# Mutating a minibinder against clostridial thymidylate kinase

The target was thymidylate kinase from Clostridia: MAGKLIVFEGTDGSGKSTQFKLLCQRLEQEDISFRRLVFPQYQEPSSALLRMYLGGEFGSHPSDVNPYAASTFYAVDRYASWKKVWGDYYRNGGLVLSDRYTTSNAVHQASKLPEDQWEEFFHWLFDFECSKLGLPFPDQVIYLDMPTERAVELLRSREAATHTKGDIHEVDTDYLALCRRTALRAADCLGWHKVPCVDQTGRLRSTEEIHQDIWAMVAQIIK

The starting minibinder: MEKFYEFLEILREIVRANPELQEFVDEFEEFFEENPDELSEDEEELEELMEEAIEYINDRLER

Predicted complex (target, then binder):
């Protein structure tokens, strides 16, 4: 029986990495075997075109490379990982956790397109990677939904704490808001599980409250 | 020590077109150089710092 793939998504400032680490810690405490993936594989040859893209060799602005082309650089790296690192583990019933996956390209690359083309792009992307390249479709995508204004507040607080000299880097609020819109659309279109980071009154939920929601979902999947 | 500078070379490659992230990488290098014995002797701590740097960059560069 094939394994399970659980993917974490969320905009910068959503607490995604904190929650990812907490889930890994919980699985270890429960004595559940798993493997975690790190994308992109920047230290591997499979990311060479991706590193060229990010470094501006194809143009210094992200819009200089269309979303379909940019997506192929990430896809090749993920395919190499699948073949070399985790494919056999997954096929033999292994639990795999990924912080980012094809899902990140759905958010960031669709954001380069007019909104009326987003769903077509999502379907192309997942057909390309999951049907044509044969990567597994996630059994669950956990999307941490942090309202943009709260994400911006958290990012500014974090940057102020890390920069004792020089200017505080500007947070691109418009881009974060765009990414949230594309992510919410992808979640509806592709069936991602949205986890609210704020309660009904708009207050930040505690790290433990969010973790318990995530654990409840994950426990259902790994039964 | 050698692993850290190889990592920095990769970071500088991927942020070459982004001045704000170049500044982040410079500050990250400076932090490491101000704490060399502590970080070079604890491989797990260094790995965590490298993962945090990658996350910071990914969140701002993945477009």
């Amino acid at each position: 029986m094939a394994g399970k793939l659980i993917v974490f998504e969320g905009t910068d400032g959503s607490g995604k990495s904190t929650q990812f680490k907490l889930l890994c810690q919980r699985l270890e405490q429960e004595d559940i075997s798993f493997r975690r993936l790190v994308f992109p594989q920047y230290q591997e040859p499979s990311s060479a075109l991706l590193r060229m893209y990010l470094g501006g060799e194809f143009g210094s602005h992200p819009s200089d490379v269309n979303p379909y082309a940019a997506s192929t650089f990430y896809a090749v790296d993920r395919y190499a990982s699948w073949k070399k690192v985790w494919g056999d583990y997954y096929r033999n019933g292994g639990l795999v956790l990924s912080d980012r996956y094809t899902t990140s390209n759905a958010v960031h690359q669709a954001s380069k397109l007019p909104e009326d083309q987003w769903e077509e792009f999502f379907h192309w992307l997942f057909d390309f990677e999951c049907s044509k390249l044969g990567l597994p479709f996630p059994d669950q995508v956990i999307y941490l939904d942090m309202p943009t204004e709260r994400a911006v507040e958290l990012l500014r607080s974090r940057e102020a704490a890390t920069h004792t000299k020089g200017d505080i880097h500007e947070v691109d609020t418009d881009y974060l808001a765009l990414c949230r819109r594309t992510a919410l659309r992808a979640a509806d279109c592709l069936g991602w599980h949205k986890v609210p980071c704020v309660d009904q009154t708009g207050r930040l939920r505690s790290t433990e409250e969010i973790h318990q929601d995530i654990w409840a979902m994950v426990a259902q999947i790994i039964k | 020590m050698e692993k850290f500078y190889e990592f920095l070379e990769i970071l500088r490659e991927i942020v070459r077109a982004n001045p704000e992230l170049q500044e982040f990488v410079d500050e990250f290098e400076e932090f490491f150089e101000e704490n060399p014995d502590e970080l070079s002797e604890d491989e797990e701590e260094l790995e965590e710092l490298m993962e945090e740097a990658i996350e910071y960059i990914n969140d701002r560069l993945e477009r």

All structures and effects on binding here were computed, not measured.

## The binder's C-terminal tail and helix 4

The first mutant was I10D+E27N+Y56R+R63L. Binder Ile10 had rested against target Tyr42 and Gln43, while binder Arg63 lay against target Pro62 and Tyr175 and paired with Asp172. I'd call this a heavy loser for predicted binding. No reliable complex emerged. Charging a hydrophobic contact and removing a salt bridge could both have hurt, but neither was isolated.

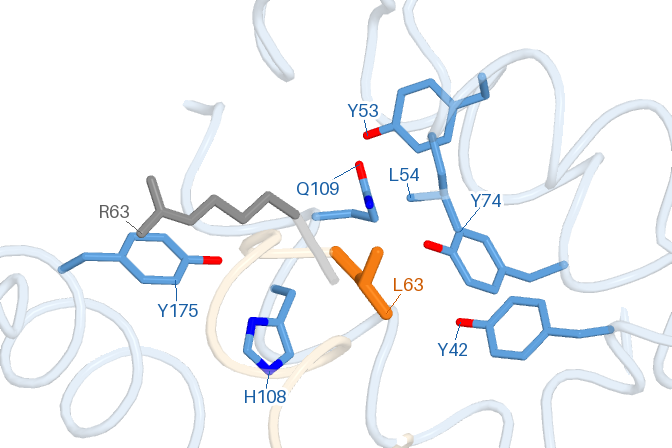
R63L near target Tyr53, Gln109 and Tyr175, with the old side chain gray, the new one orange and target residues blue. Here and below, any dashes link polar atoms that lie close in one sampled model; a bond that most other predictions lack is treated as absent in the text.

In E27D+E51N+I54V+E55K, the only substantial contact involved was binder Ile54 against target Tyr42. Predicted affinity was lower than for the parent, still the starting design. Val54 kept that contact, and the other three remained marginal, so the contacts offered no clear explanation.

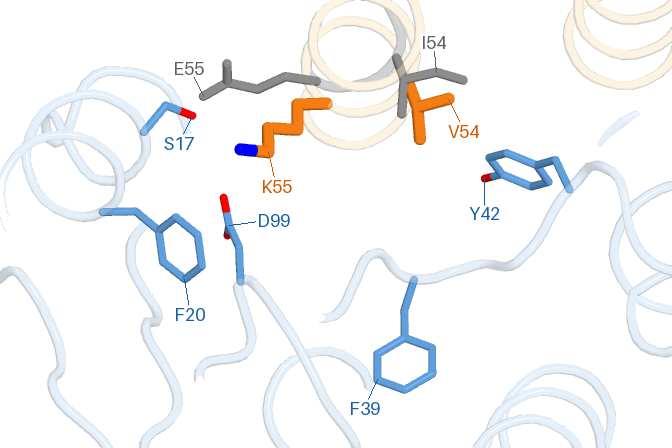
E55K+I54V near target Ser17, Tyr42 and Asp99.

E20R+E55D+L61F+E62F replaced binder Leu61, which leaned on target Leu54, and Glu62, which contacted target Tyr74 and His108 and paired with Arg100. If tested, it should come out far behind the parent. Its placement was uncertain; perhaps two phenyl rings crowded a site that suited a carboxylate.

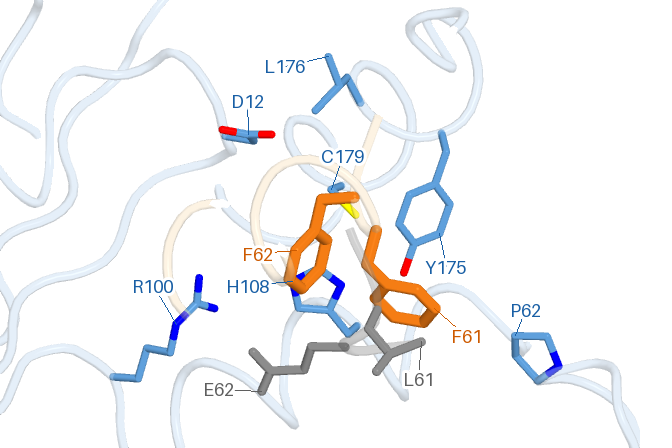
E62F+L61F laid onto the parent's pose, near target Arg100, His108 and Tyr175.

R16H+E27Y+E55Y+E62L changed Glu62 again, along with binder Arg16, the partner of target Glu57. The predicted consequence was weakened binding. Leu62 kept the contact with target Tyr74 and the backbone hydrogen bond to His108, but both salt bridges vanished. That probably outweighed the new packing of binder Tyr55 against target Asp99.

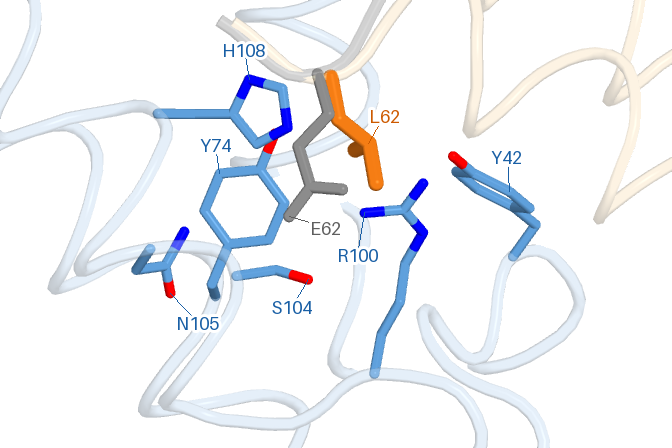
E62L among target Tyr74, Arg100 and His108.

## Binder helices 1 and 2

E20S shortened a helix 2 residue lying against target His169. With it, the binder was predicted to grip about as well as the parent, and it was not kept. Serine still reached His169, suggesting that this contact needed neither length nor charge.

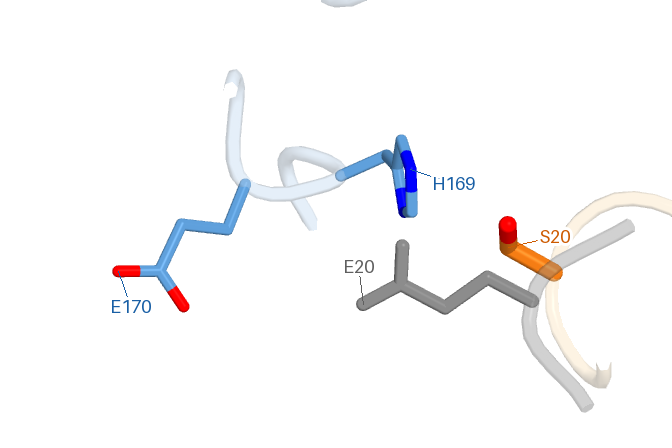
E20S beside target His169 and Glu170.

E13N+R16Y+E20D+E27R altered two charge pairs: binder Glu13 with target Arg51, and binder Arg16 with target Glu57. I'd rate it a predicted loser. Both pairs disappeared and the binder shifted, pulling its Ile10 and Ile14 off target Tyr42. The salt bridges may have helped hold helix 1 in register.

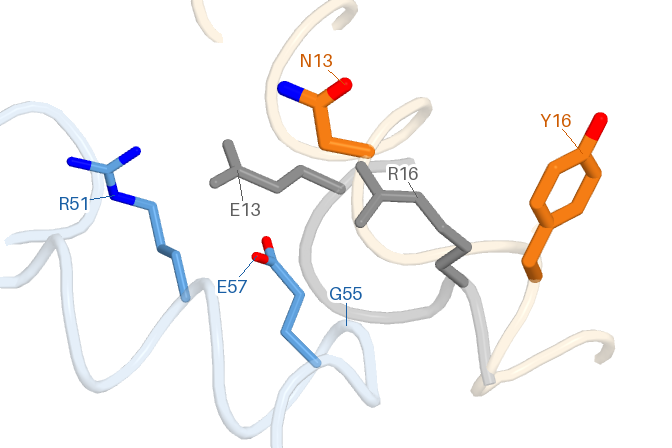
E13N+R16Y near target Arg51, Gly55 and Glu57.

## Around target Tyr42, Asp172 and Glu159

N58T changed a helix 4 residue that hydrogen-bonded to target Tyr42. Computed affinity was higher, and this mutant became the parent. Thr58 kept the bond and also nestled against target Arg100. Threonine carries a hydroxyl and a methyl group, which likely let it add packing while doing the same polar job.

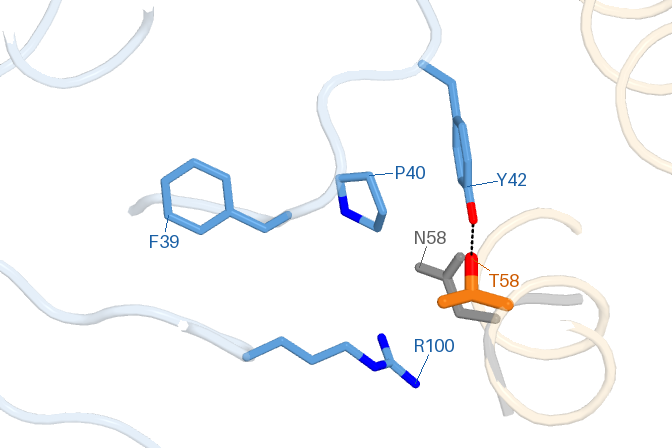
N58T beside target Tyr42 and Arg100.

R63V replaced the binder's terminal arginine, whose side chain reached target Pro62, Tyr175 and Asp172. It would be expected to finish behind the N58T parent. Valine retained Pro62 and the backbone hydrogen bonds to target Tyr53 and Gln109, but lost Tyr175 and Asp172. Apparently arginine's reach and charge contributed beyond what the backbone supplied.

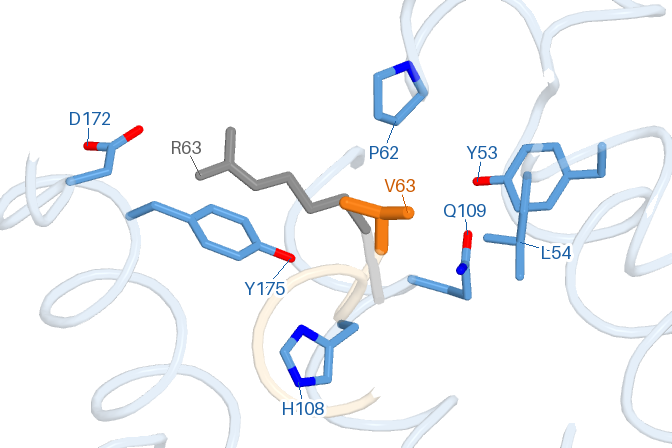
R63V near target Pro62, Asp172 and Tyr175.

Y56E replaced a helix 4 tyrosine that, in this parent, lay against target Glu159 and hydrogen-bonded to it. The modelled result was greatly weakened binding. Glu56 formed a salt bridge with target Arg158 instead, and binder Ala17 left target Ser60. The new charge pair seemed a poor trade for the ring's packing, especially with acidic Glu159 next door.

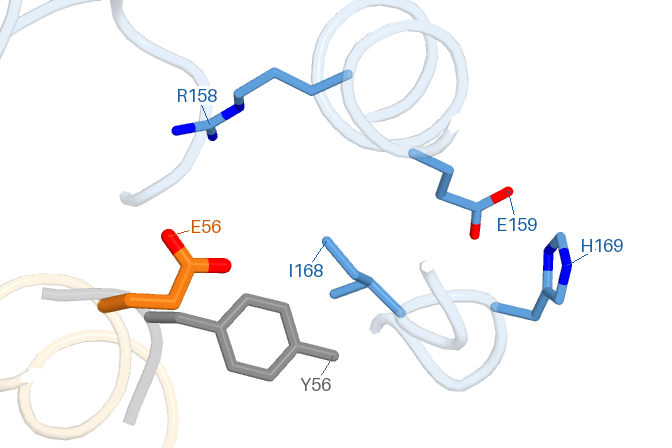
Y56E beside target Arg158 and Glu159.

## The binder's periphery and the target's Leu54 patch

P36K changed a helix 3 proline with no lasting target contact. The binder was predicted to hold on about the same, and the parent stayed. Lys36 also found no partner, which probably explained the tolerance, although binder Glu20 and Arg63 picked up contacts with target His169 and Lys112, respectively.

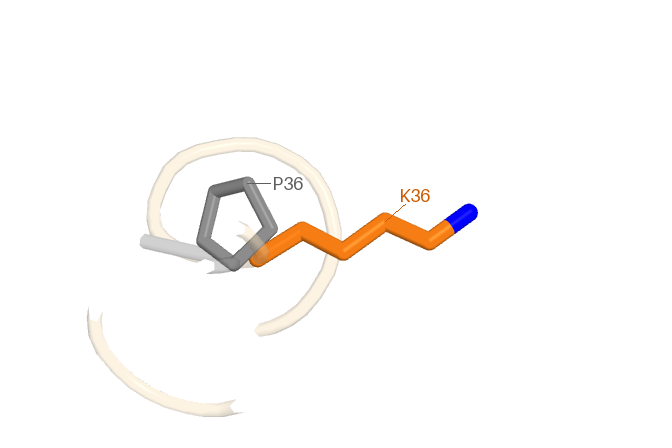
P36K, with no target residue close enough to draw.

R16H+E34D+D59H+L61N involved the binder's salt bridges from Arg16 to target Glu57 and from Asp59 to target Arg100, plus Leu61's contact with target Leu54. I'd call it a big loser in the predictions. No dependable binding mode was found. Making Leu61 polar plausibly spoiled a leucine-to-leucine contact, but the lost charges could have mattered as much.

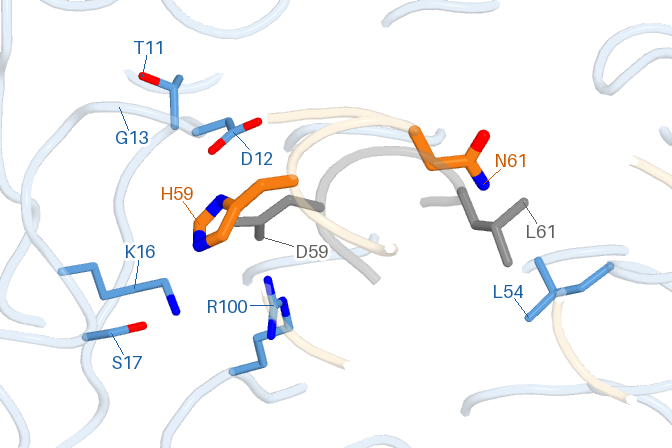
D59H+L61N laid onto the parent's pose, near target Asp12, Leu54 and Arg100.

In E13G+A17R+E51G+L61D, the original residues had contacted target Arg51, Ser60, Arg36 and Leu54, respectively. Predicted affinity fell far below the parent's. This mutant could not be placed reliably either. Glycines remove salt bridges and tend to destabilize helices, and aspartate is a poor partner for leucine, so several causes were plausible.

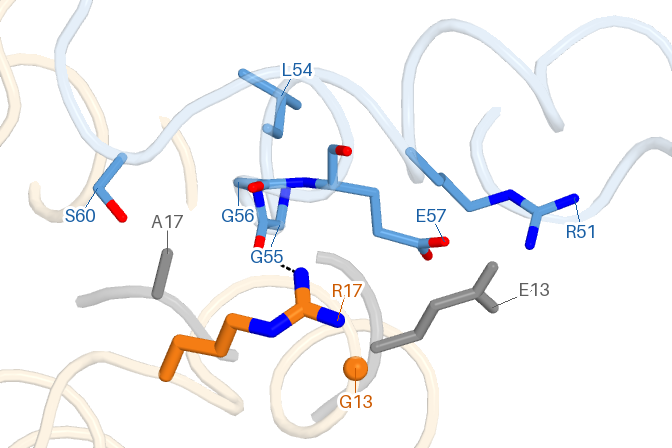
A17R+E13G near target Arg51, Glu57 and Ser60.

F31Y added a hydroxyl to a helix 2 ring that did not consistently reach the target. It should come out level with the parent, by prediction, and was not carried forward. Tyr31 stayed out of contact too, presumably leaving the hydroxyl nothing to contribute.

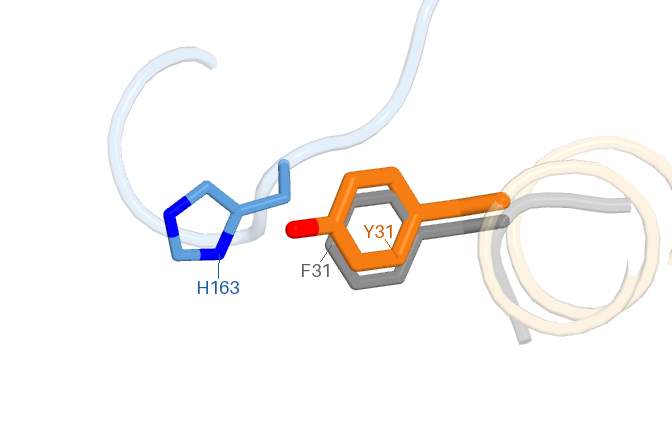
F31Y near target His163.

## Helix 4 and the tail against the target's acidic loops

F7T+F31Y+E34Y+Y56H combined three peripheral mutations with replacement of binder Tyr56, the partner of target Glu159. The computed consequence was weaker binding. The binder moved: His56 hydrogen-bonded to target Asp12 and Asp167, and Tyr31 met target His163. Meanwhile, binder Ile14 lost target Tyr42 and binder Thr58 lost target Arg100. The new contacts apparently did not repay that packing, though no single mutation could be blamed.

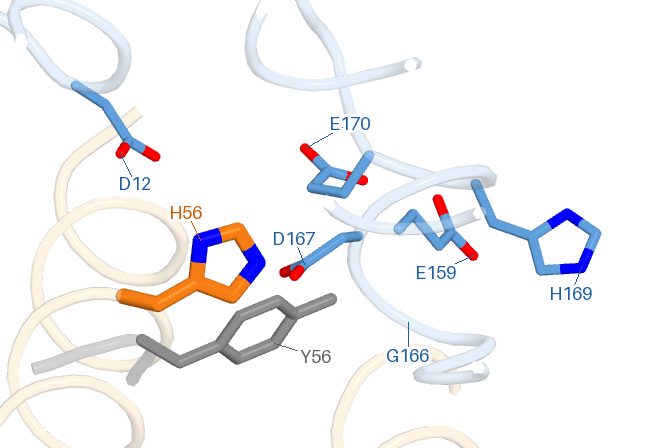
Y56H near target Asp12, Glu159 and Asp167.

E6D+F24Y+I54H+D59N changed two noncontacting residues and two on helix 4. Binder Ile54 had touched target Tyr42, while binder Asp59 paired with target Arg100 but sat close to the like-charged target Asp12. With these mutations, the binder was predicted to grip better, and it became the parent.

Asn59 hydrogen-bonded to both Asp12 and Arg100. An amide can donate to a carboxylate and accept from an arginine, so it likely relieved repulsion while engaging both neighbors. His54 spanned target Val38 and Tyr42, Asp6 only grazed target Gln43, and Tyr24 stayed clear. Elsewhere, binder Phe7 and Ile10 gained packing against target Gln43 and Arg51, respectively. The helix 4 changes looked most relevant, but the credit belonged to the set.

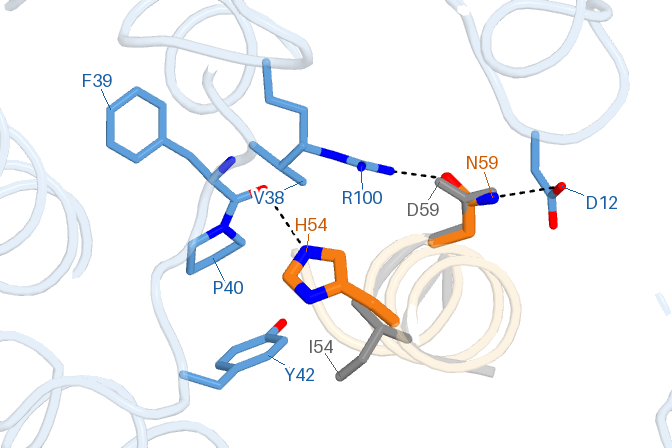
D59N+I54H among target Asp12, Val38, Tyr42 and Arg100.

R63E reversed the charge of the binder residue paired with target Asp172. If tested, it would be expected to trail the new parent by a long way. Glu63 still touched target Tyr175, but put a negative charge near Asp172 and lost the backbone hydrogen bonds to target Tyr53, Gln109 and Lys112. Repulsion probably unseated the terminus, which would explain a larger penalty than valine had incurred.

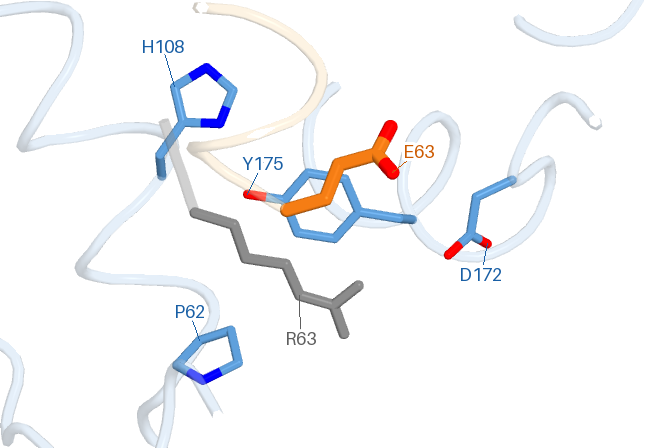
R63E near target Pro62, Asp172 and Tyr175.

L21N+H54Y+E55D+R63W changed the binder's noncontacting Leu21, its His54 and Arg63, and Glu55, which by now paired with target Lys16 and Arg100 and hydrogen-bonded to Ser17. Modelled affinity was far lower than the parent's. In a shifted pose, the shorter Asp55 had no stable partner, Tyr54 kept only target Tyr42, and Trp63 lay against target Leu54, having lost Asp172 and Tyr175. The missing salt bridges were likely contributors, though their effects could not be separated.

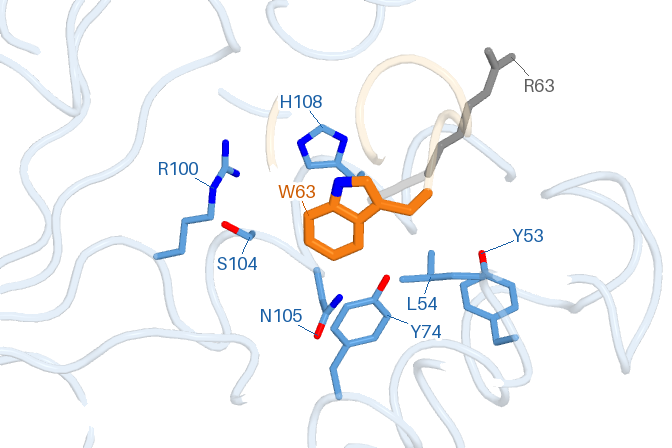
R63W near target Tyr53, Leu54 and His108.

## The whole interface

The best design carried E6D+F24Y+I54H+N58T+D59N and was predicted to bind far better than the start, with a confidently modelled interface.

Its sequence: MEKFYDFLEILREIVRANPELQEYVDEFEEFFEENPDELSEDEEELEELMEEAHEYITNRLER

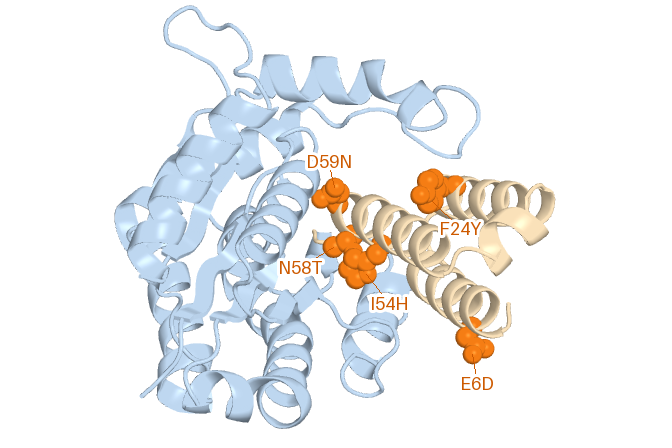
The final complex, with the target pale blue, the binder pale orange and side chains that differ from the start as orange spheres.

The predictions favored an interface carried by binder helix 4 and the tail. Position 63 had the clearest preference: a long, positive arginine reaching target Asp172 and Tyr175. Single mutations also supported threonine at 58, for combined hydrogen bonding and packing, and tyrosine over glutamate at 56.

Evidence from combined mutations was less direct. It favored a neutral amide at binder position 59 between target Asp12 and Arg100, glutamates at 55 and 62 to pair with that arginine, histidine at 54, and leucine at 61 against target Leu54. On the helix 1 side, the preferred designs kept hydrophobic Ile10 and Ile14 against target Tyr42, with Glu13 and Arg16 complementing target Arg51 and Glu57.

Binder positions 20, 31 and 36 tolerated the single mutations tried, without predicted benefit. The predictions argued against acids at 56 or 63 and a short side chain at 63, and more tentatively against polar replacements at 10 or 61 and glycines within the contacting helices.